Biochemist: The target is bacterial cyclic pyranopterin monophosphate synthase, an enzyme of molybdenum cofactor biosynthesis.

Its sequence: MSDLTHLDESGRARMVDVGAKDDTLREAVARGEVRMRPETLQRLAAGDMPKGDVLATARIAGIMAAKRAPDLIPLCHPLLLTHVAVDARLDVATSTVQIEATVRTVGKTGVEMEALTAVSVAALTIYDMCKAIDREMQIGAIRLVRKSGGRSGDFVND

The starting minibinder, 82 residues long: DDDDDDDDDDDDAERLRRLILEIQLDGVSEEVLRELMEILRKSGKMGAKKFYKALKKLQKKHPELRIPGLNEEEFERRMRRR

Structure prediction before any mutation:
């Protein structure tokens, strides 16, 4: 029974350690924007872009970037992502494309860098695809908006 | 003044663009994502029927790629009309 007692000390401490360091559902939401001239936004809204569908392409680029964040961010460790979503919408009032990434995992670390990377690469993709029409676009406001899970509690920033 | 015939192709293309924004990408491999991205890059030079056919072909090849609304019976009839 010493194996069970040792397992209970280390195993119960490991079961308590496993419970204390158990994988949890982790989510991060990041946002960013690409500001452009009203004329550029109008062309984008009309789907009148010779390089194809800009918003859908940016979504895919952001999703792929989230999955490759460890290759881009040197201290970001590989994670198995269970959900990656990137949305891009036009905001006529501010003349921007608003980008939002939601990333989830089950693990011991958060997915903030994956969400931020997704937004950043989606923004770069929009810039690249529209730059022939608008060279004055500005990528900005890239920030973590929300995270949840883990022991440090939730965070919200708009 | 009343040349509205091009409106139907523009409406179909806009519908396809909206469907693409709703694509289920969870579980889709990077290789399939790249194939989809190439279709999207070329979509500005395609008519709606050609774009629709490219998406249907990709979905048949890779069933894990779900494009909600692409298989709607009413939309399919319009895309097959001579």
């Amino acid at each position: 029974m010493s194996d069970l007692t040792h397992l209970d000390e280390s195993g119960r401490a490991r079961m308590v350690d496993v419970g204390a360091k158990d994988d949890t559902l982790r989510e991060a939401v990041a946002r960013g924007e690409v500001r452009m001239r009203p004329e550029t936004l109008q062309r984008l809204a009309a789907g009148d872009m010779p390089k194809g569908d800009v918003l859908a392409t940016a979504r895919i680029a952001g999703i792929m970037a989230a999955k490759r964040a460890p290759d881009l961010i040197p201290l970001c460790h590989p994670l198995l992502l269970t959900h990656v979503a990137v949305d891009a919408r036009l905001d006529v009032a501010t003349s921007t494309v608003q980008i939002e990434a939601t990333v989830r995992t089950v693990g011991k670390t958060g997915v903030e860098m994956e969400a931020l990377t997704a937004v950043s690469v989606a923004a770069l993709t929009i810039y690249d695809m529209c730059k022939a029409i608008d060279r004055e676009m500005q990528i900005g406001a890239i920030r973590l908006v929300r995270k949840s899970g883990g022991r440090s509690g939730d965070f919200v920033n708009d | 003044d009343d040349d509205d015939d091009d409106d139907d192709d523009d409406d179909d293309a806009e519908r396809l663009r909206r469907l693409i924004l709703e694509i289920q990408l969870d579980g889709v491999s990077e290789e399939v994502l790249r194939e989809l991205m190439e279709i999207l890059r070329k979509s500005g030079k395609m008519g709606a029927k050609k774009f629709y056919k490219a998406l249907k072909k990709l979905q048949k090849k890779h069933p894990e790629l779900r494009i909600p609304g692409l298989n709607e019976e009413e939309f399919e009839r319009r895309m097959r009309r001579r």

What does the site look like?

Structural biologist: A target helix presents nonpolar Ala56, Ile60, Ile63 and Met64, along with basic Arg59, Lys67 and Arg68. The target loop from Gly47 to Asp53 and a strand carrying His83 and Val84 also contribute. All structures and binding outcomes here are computed predictions, with no experimental measurement behind them. Each candidate carries replacements in the binder and is compared with the reference, the best design so far.

Biochemist: Leu25Val/Leu36Trp: good idea or bad idea for binding?

Structural biologist: Bad idea; predicted binding drops, so the reference stays. Binder Leu25 rests against target Ile63, and binder Leu36 against target Ile60. Valine may be too short or tryptophan too bulky, but the candidate has no reliable placement from which to judge.

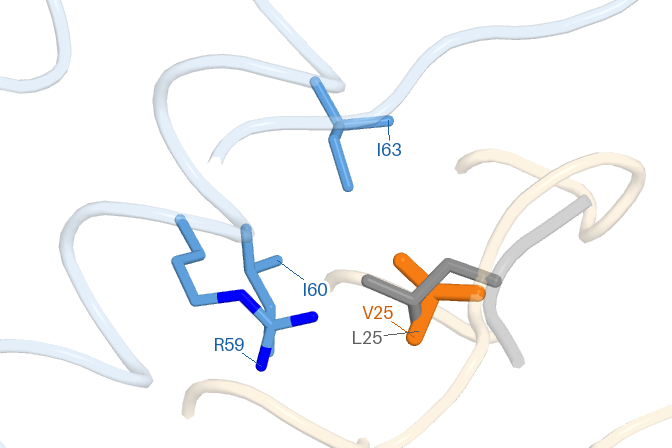
Leu25Val near target Arg59, Ile60 and Ile63, with the old side chain gray, the new one orange and target residues blue. Throughout, dashed lines are the polar contacts of just the one model drawn; the discussion ignores those that don't recur across predictions.

Biochemist: Characterise the effect of Glu30Asp/Gly44Ser on binding.

Structural biologist: Favourable: predicted binding improves, and this becomes the reference. Shortening the acid at binder position 30 moves its salt bridge from target Arg68 to Lys67. Binder Gly44 only grazes the target loop, whereas serine hydrogen-bonds to the backbone of target Pro50. Either change could account for the gain.

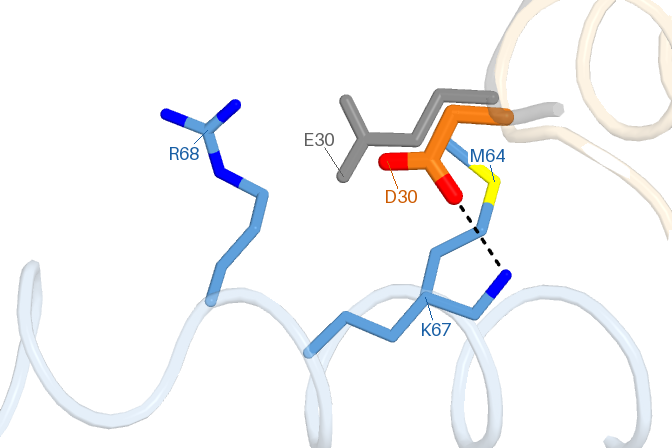
Glu30Asp beside target Met64, Lys67 and Arg68.

Biochemist: Does Ile23Leu/Arg34Glu compromise binding relative to the reference?

Structural biologist: No, it is predicted to roughly match it, and a tie leaves the reference in place. Binder residue 23 keeps its backbone hydrogen bond to target Arg59. Binder Glu34 still touches target Met64 and turns a like-charge pairing with target Arg68 into a salt bridge. However, binder Leu40 loses a backbone hydrogen bond with target Asp53, perhaps offsetting that.

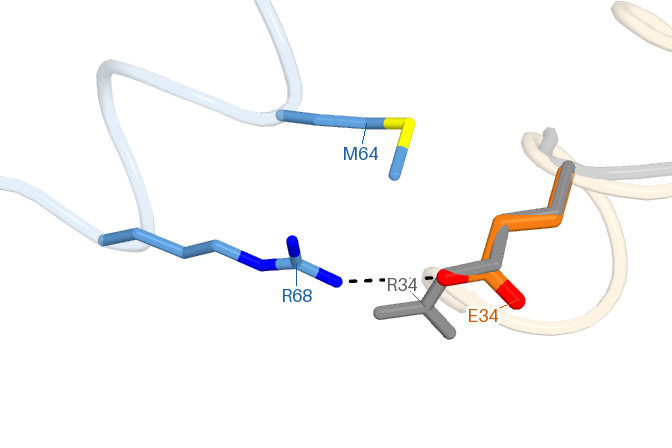
Arg34Glu with target Met64 and Arg68.

Biochemist: Is binding preserved, improved or reduced following Leu25Phe/Ala48Gly?

Structural biologist: Preserved, in the prediction, so neither replacement is kept. The phenylalanine ring reaches target Ile60 as well as Ile63, but binder Arg17 and Leu21 lose contact with target Gly47 and Leu55, respectively. Binder position 48 makes no consistent contact either way.

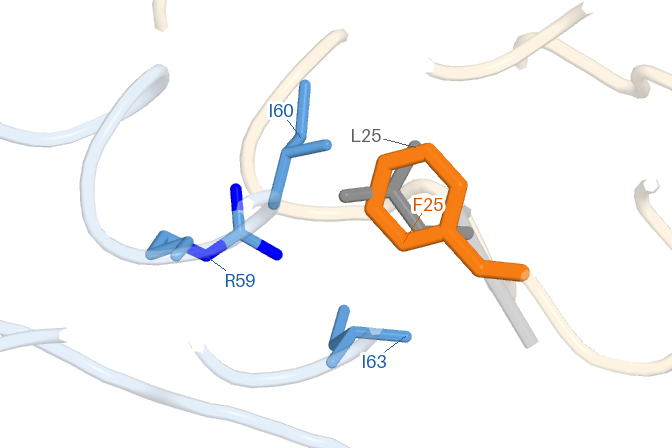
Leu25Phe near target Arg59, Ile60 and Ile63.

Biochemist: Is Leu21Ala/Met37Val a good idea or a bad one?

Structural biologist: A good one: predicted affinity rises, and both carry forward. Binder Ala21 gives up packing against target Leu55 and Ala56 but retains the backbone hydrogen bond to target Arg59. Binder Val37 keeps target Ile60 and loses Thr57. Binder Arg17 and Ile20 shed packing too, so the contacts do not explain the gain.

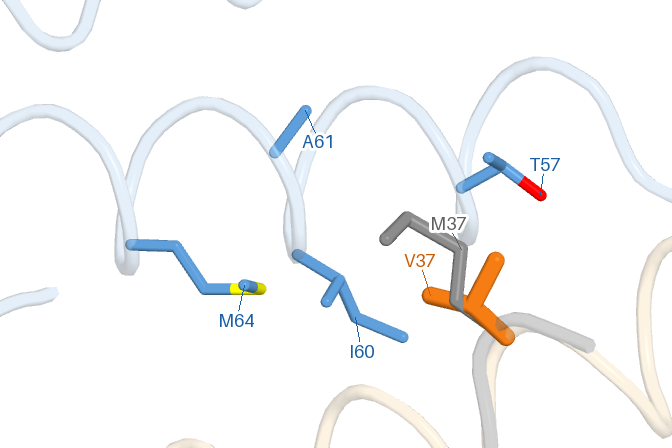
Met37Val among target Thr57, Ile60, Ala61 and Met64.

Biochemist: How would you characterise Leu25Asp/Leu40Gln?

Structural biologist: Very unfavourable: modelled binding suffers badly, and no dependable complex emerges. In the reference, binder Leu25 covers target Ile63, while binder Leu40 lies against target Asp53 and Ala56. Polar side chains are probably costly to bury there, though the two effects cannot be separated.

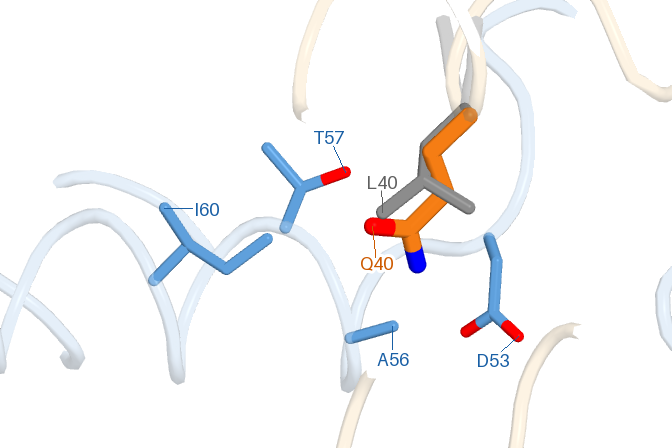
Leu40Gln with target Asp53, Ala56, Thr57 and Ile60.

Biochemist: Does Asp30Glu/Leu40Arg compromise binding?

Structural biologist: Yes, severely, according to the prediction, which leaves the binder's position uncertain. Binder Asp30 in the reference touches target Met64 and pairs with target Lys67. Glutamate there is compatible with the starting complex, so I suspect the long, charged arginine, which replaces a leucine beside nonpolar target Ala56.

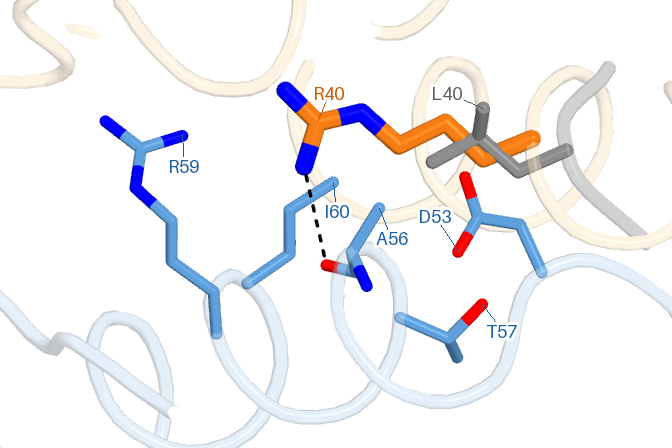
Leu40Arg near target Asp53, Ala56, Arg59 and Ile60.

Biochemist: With Asp26Tyr/Leu36Ala, is binding preserved, improved or reduced?

Structural biologist: Greatly reduced, as computed. Binder Asp26 hydrogen-bonds to target His83 and the Val84 backbone; tyrosine lies against target Thr82 and His83 without either bond. Binder Ala36 scarcely reaches target Ile60. Binder Ser44 also loses its bond to the target loop, and new ones from binder Arg41 and Ser43 apparently do not compensate.

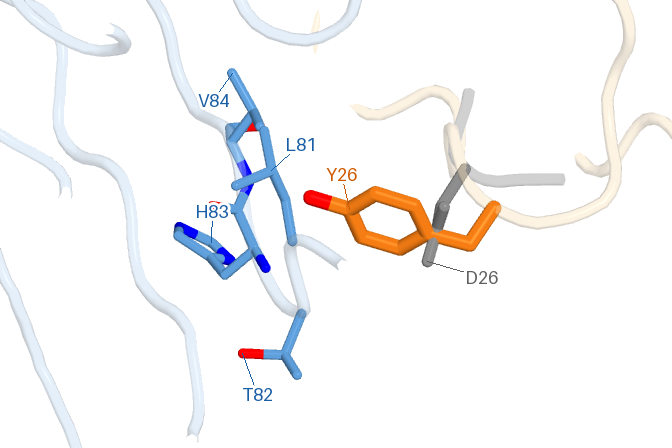
Asp26Tyr near target Thr82, His83 and Val84, with the old binder laid onto the new pose.

Biochemist: Leu36Phe/Leu40Phe: good or bad for binding?

Structural biologist: Bad; predicted binding drops steeply. Both rings touch target Ile60, and binder Phe40 keeps target Ala56 and the backbone bond with target Asp53, though it no longer packs against that aspartate. Such modest changes hardly explain the loss. Two rings on one isoleucine may crowd the interface.

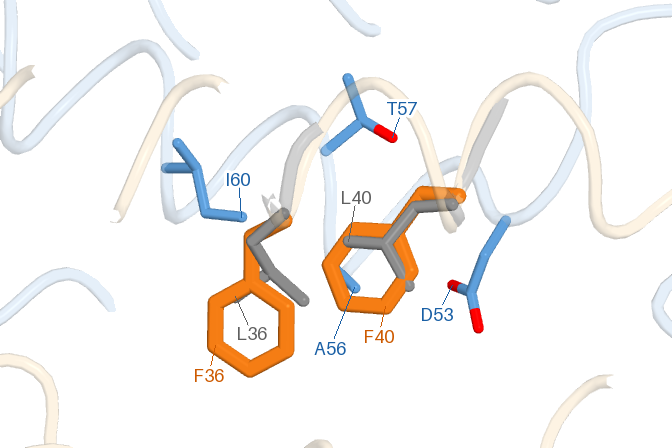
Leu36Phe and Leu40Phe with target Asp53, Ala56, Thr57 and Ile60.

Biochemist: Characterise what Asp30Trp/Arg34Glu does to binding.

Structural biologist: The predicted effect is strongly unfavourable. Binder Trp30 lies against target Met64 and Arg68 but forfeits the salt bridge to target Lys67. Binder Glu34 only brushes target Met64, with no salt bridge this time. Since Arg34Glu is tolerated alongside Ile23Leu, the tryptophan seems the likelier cause.

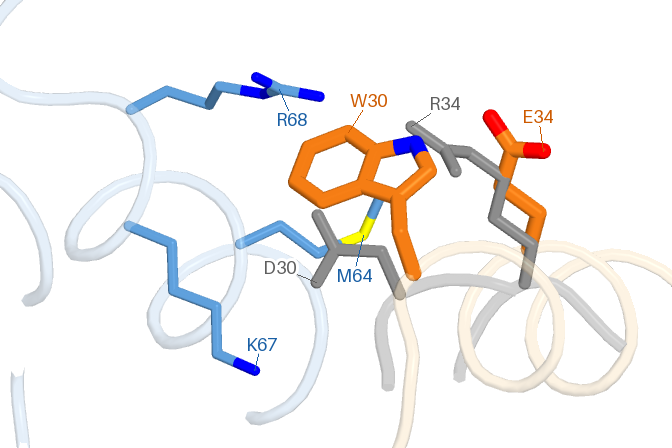
Asp30Trp and Arg34Glu beside target Met64, Lys67 and Arg68.

Biochemist: Does Ser29Leu/Arg34Met compromise binding against the reference?

Structural biologist: No, it is a predicted improvement and becomes the reference. Binder Met34 maintains contact with target Met64 while removing a positive charge near target Arg68, plausibly easing repulsion. Binder Ser29 skims target Lys67, and leucine there has no lasting contact. Binder Leu25 also gains packing against target Arg59. Neither replacement can be credited alone.

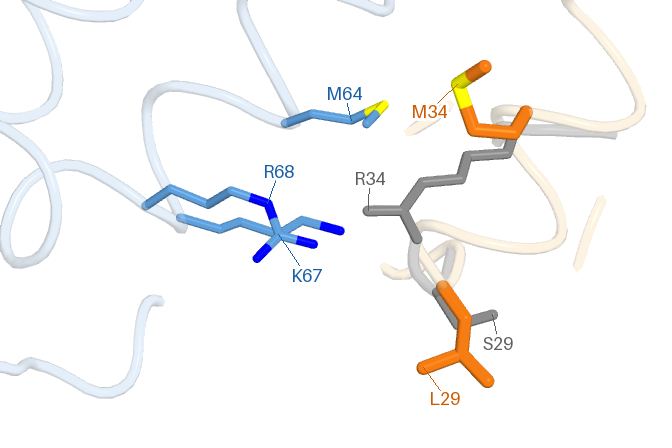
Ser29Leu and Arg34Met with target Met64, Lys67 and Arg68.

Biochemist: Is binding preserved, improved or reduced after Glu22Gln/Leu25Ile?

Structural biologist: Sharply reduced in the prediction. Binder residue 22 is marginal to target Arg59 either way. Binder Ile25 keeps target Ile63 but loses Arg59, a small change for so large a fall. Isoleucine and valine both branch next to the backbone, which may suit this binder loop poorly, although neither appears without a second replacement.

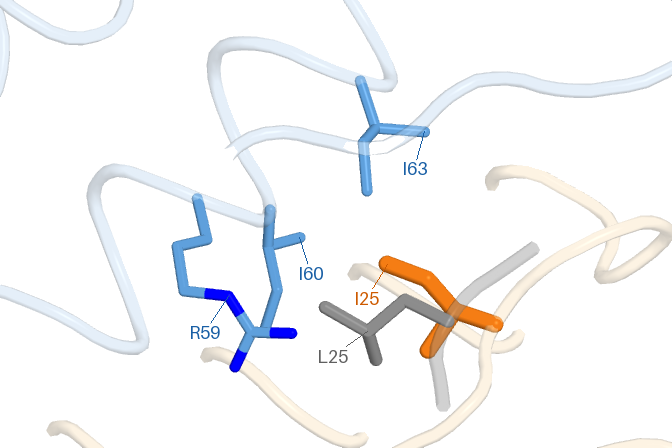
Leu25Ile near target Arg59, Ile60 and Ile63.

Biochemist: Good idea or bad idea: Leu33Met/Leu40Lys?

Structural biologist: Bad idea; expected binding falls a long way, with no trustworthy bound arrangement. In the reference, binder Leu33 spans target Ile60 and Met64, and binder Leu40 meets target Asp53 and Ala56. Lysine might seem a partner for that aspartate, but as with glutamine and arginine, burying its polar end may cost too much. The methionine could also contribute.

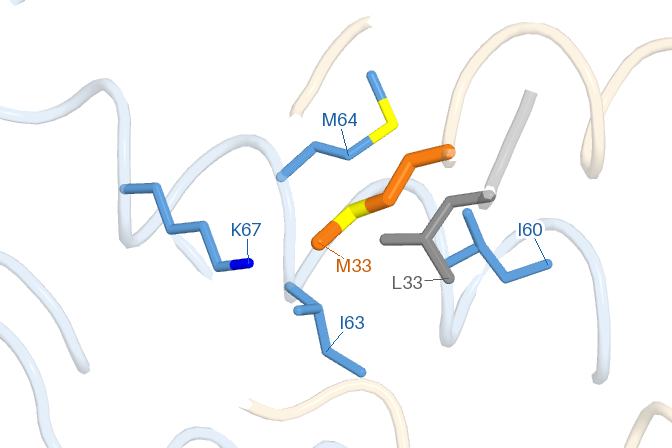
Leu33Met among target Ile60, Ile63, Met64 and Lys67.

Biochemist: What is the effect of Ile23Tyr/Asp30Leu on binding?

Structural biologist: Highly unfavourable: predicted binding suffers, and the binder cannot be placed with confidence. In the current reference, binder Asp30 forms salt bridges with both target Lys67 and Arg68, which leucine cannot do. Binder Ile23 bonds to target Arg59 through its backbone, so tyrosine's part is unclear.

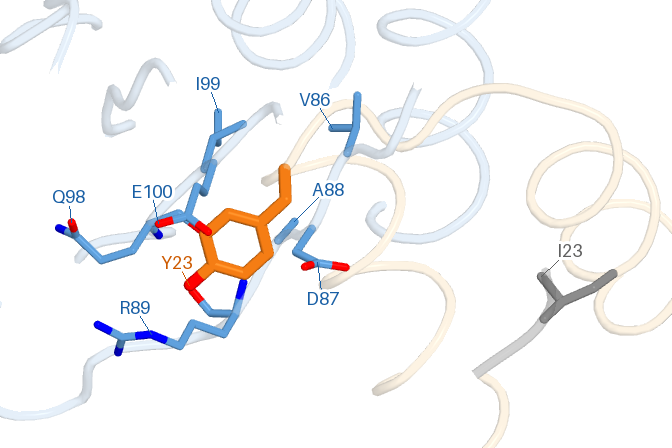
Ile23Tyr, with the candidate laid onto the earlier design's pose, near target Val86 to Arg89 and Gln98 to Glu100.

Biochemist: Is binding compromised by Ala21Gln/Asp26Tyr?

Structural biologist: Yes, heavily, as modelled. Binder Gln21 retains the backbone bond to target Arg59. Binder Tyr26 again sits against target Thr82 and His83 without aspartate's hydrogen bonds. Both candidates with this tyrosine fare poorly, suggesting that ring packing is no substitute for those bonds.

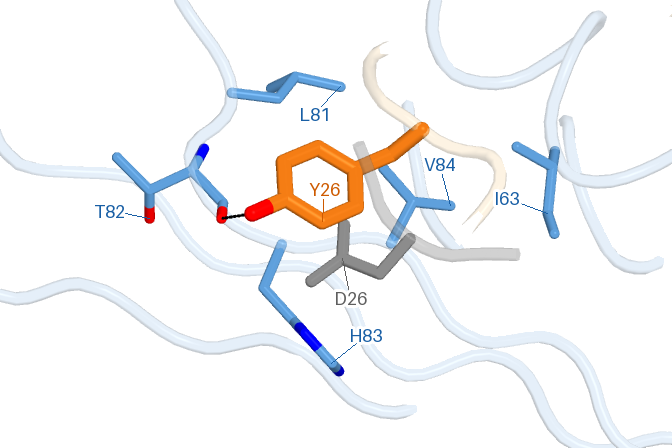
Asp26Tyr with target Ile63, Thr82, His83 and Val84.

Biochemist: Does Phe51Tyr/Arg66Gln leave binding preserved, improved or reduced?

Structural biologist: Improved, by prediction, giving a new reference. Binder Phe51 has no consistent target contact, and tyrosine only just reaches target Asp53. Binder residue 66 has none before or after. The contacts offer little explanation, and the effect may be indirect.

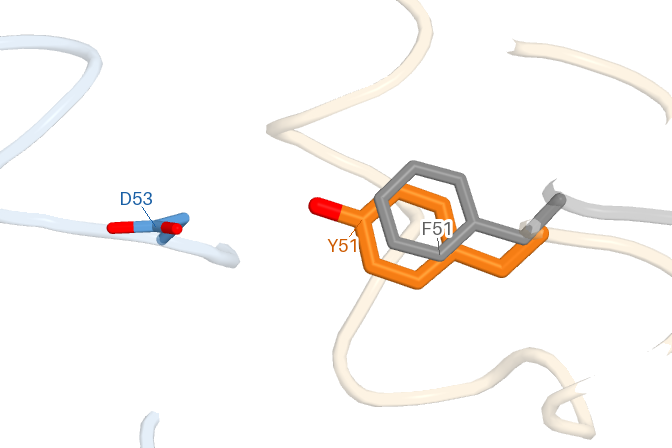
Phe51Tyr beside target Asp53.

Biochemist: Asp1Ser/Leu25Phe: good idea or bad?

Structural biologist: Neither, really. Predicted binding holds about steady, and the reference stays. Binder residue 1 has no settled contact in either form. Binder Phe25 keeps target Ile63 and exchanges target Arg59 for Ile60, so packing against that arginine appears dispensable.

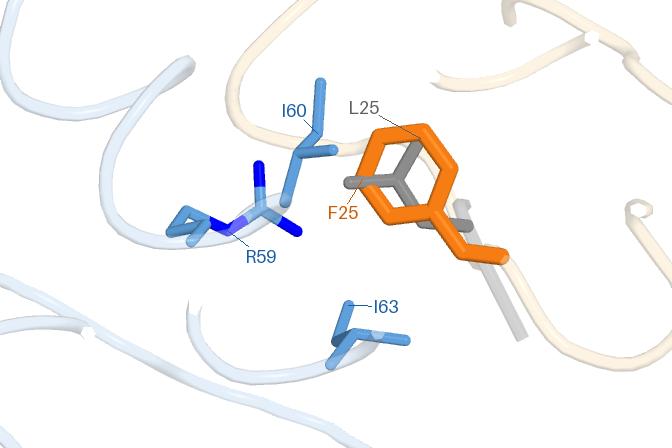
Leu25Phe with target Arg59, Ile60 and Ile63.

Biochemist: Characterise the effect of Met34Phe/Ser44Asn.

Structural biologist: Unfavourable: computed binding suffers, so neither is kept. Binder Phe34 still meets target Met64. Binder Ser44 in this reference bonds to the backbone of target Met49, while asparagine bonds to those of target Gly47, Met49 and Gly52. The contacts leave the loss unexplained; extra hydrogen bonds do not guarantee a gain.

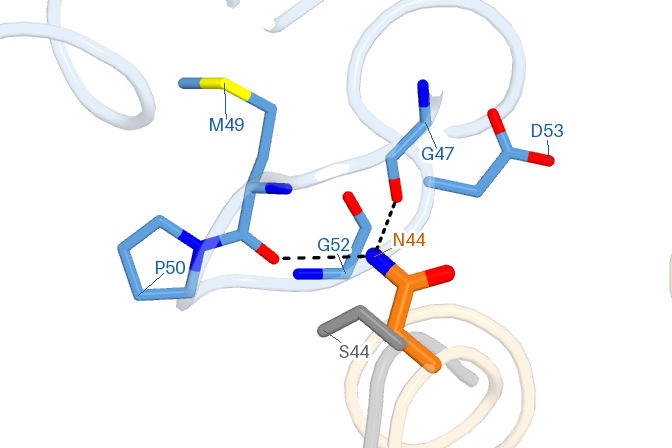
Ser44Asn near target Gly47, Met49, Pro50, Gly52 and Asp53.

Biochemist: Which design comes out best overall?

Structural biologist: The one carrying Leu21Ala/Ser29Leu/Glu30Asp/Arg34Met/Met37Val/Gly44Ser/Phe51Tyr/Arg66Gln. It is predicted to bind far better than the start, with a confidently modelled interface.

Its sequence: DDDDDDDDDDDDAERLRRLIAEIQLDGVLDEVLMELVEILRKSSKMGAKKYYKALKKLQKKHPELQIPGLNEEEFERRMRRR

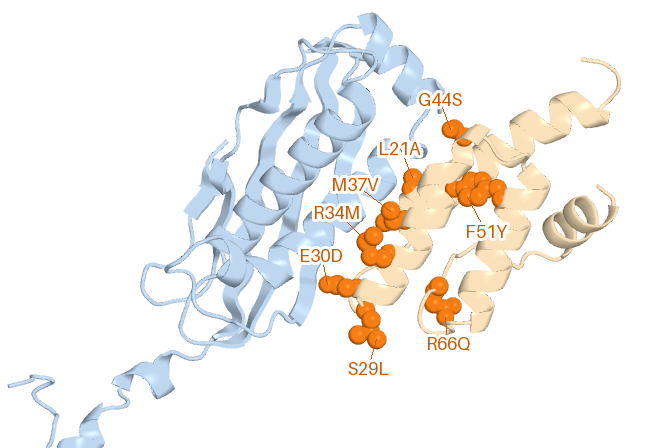
The whole final complex, with the target pale blue, the binder pale orange and side chains that differ from the start as orange spheres.

Biochemist: What does this target want from a binder?

Structural biologist: The predictions favour a nonpolar helix face built from moderately sized side chains. Binder Leu33, Met34, Leu36, Val37 and Leu40 together cover target Ala56, Thr57, Ile60 and Met64. In the preceding binder loop, position 25 covers target Ile63 and accepts leucine or phenylalanine.

Around that core, they favour short polar side chains: binder Asp26 for target His83 and the Val84 backbone, binder Asp30 for target Lys67 and Arg68, and binder Ser44 for the target loop's backbone. Binder residues 20, 21 and 23 hold target Arg59 through their own backbone, and alanine suffices at 21.

The predictions disfavour candidates with polar or charged residues at binder position 40, paired phenylalanines at 36 and 40, or tryptophan or alanine at 36. The same goes for valine, isoleucine or aspartate at 25, tyrosine at 26, and nonpolar residues at 30. Because the replacements come in pairs, each single-position preference remains an inference.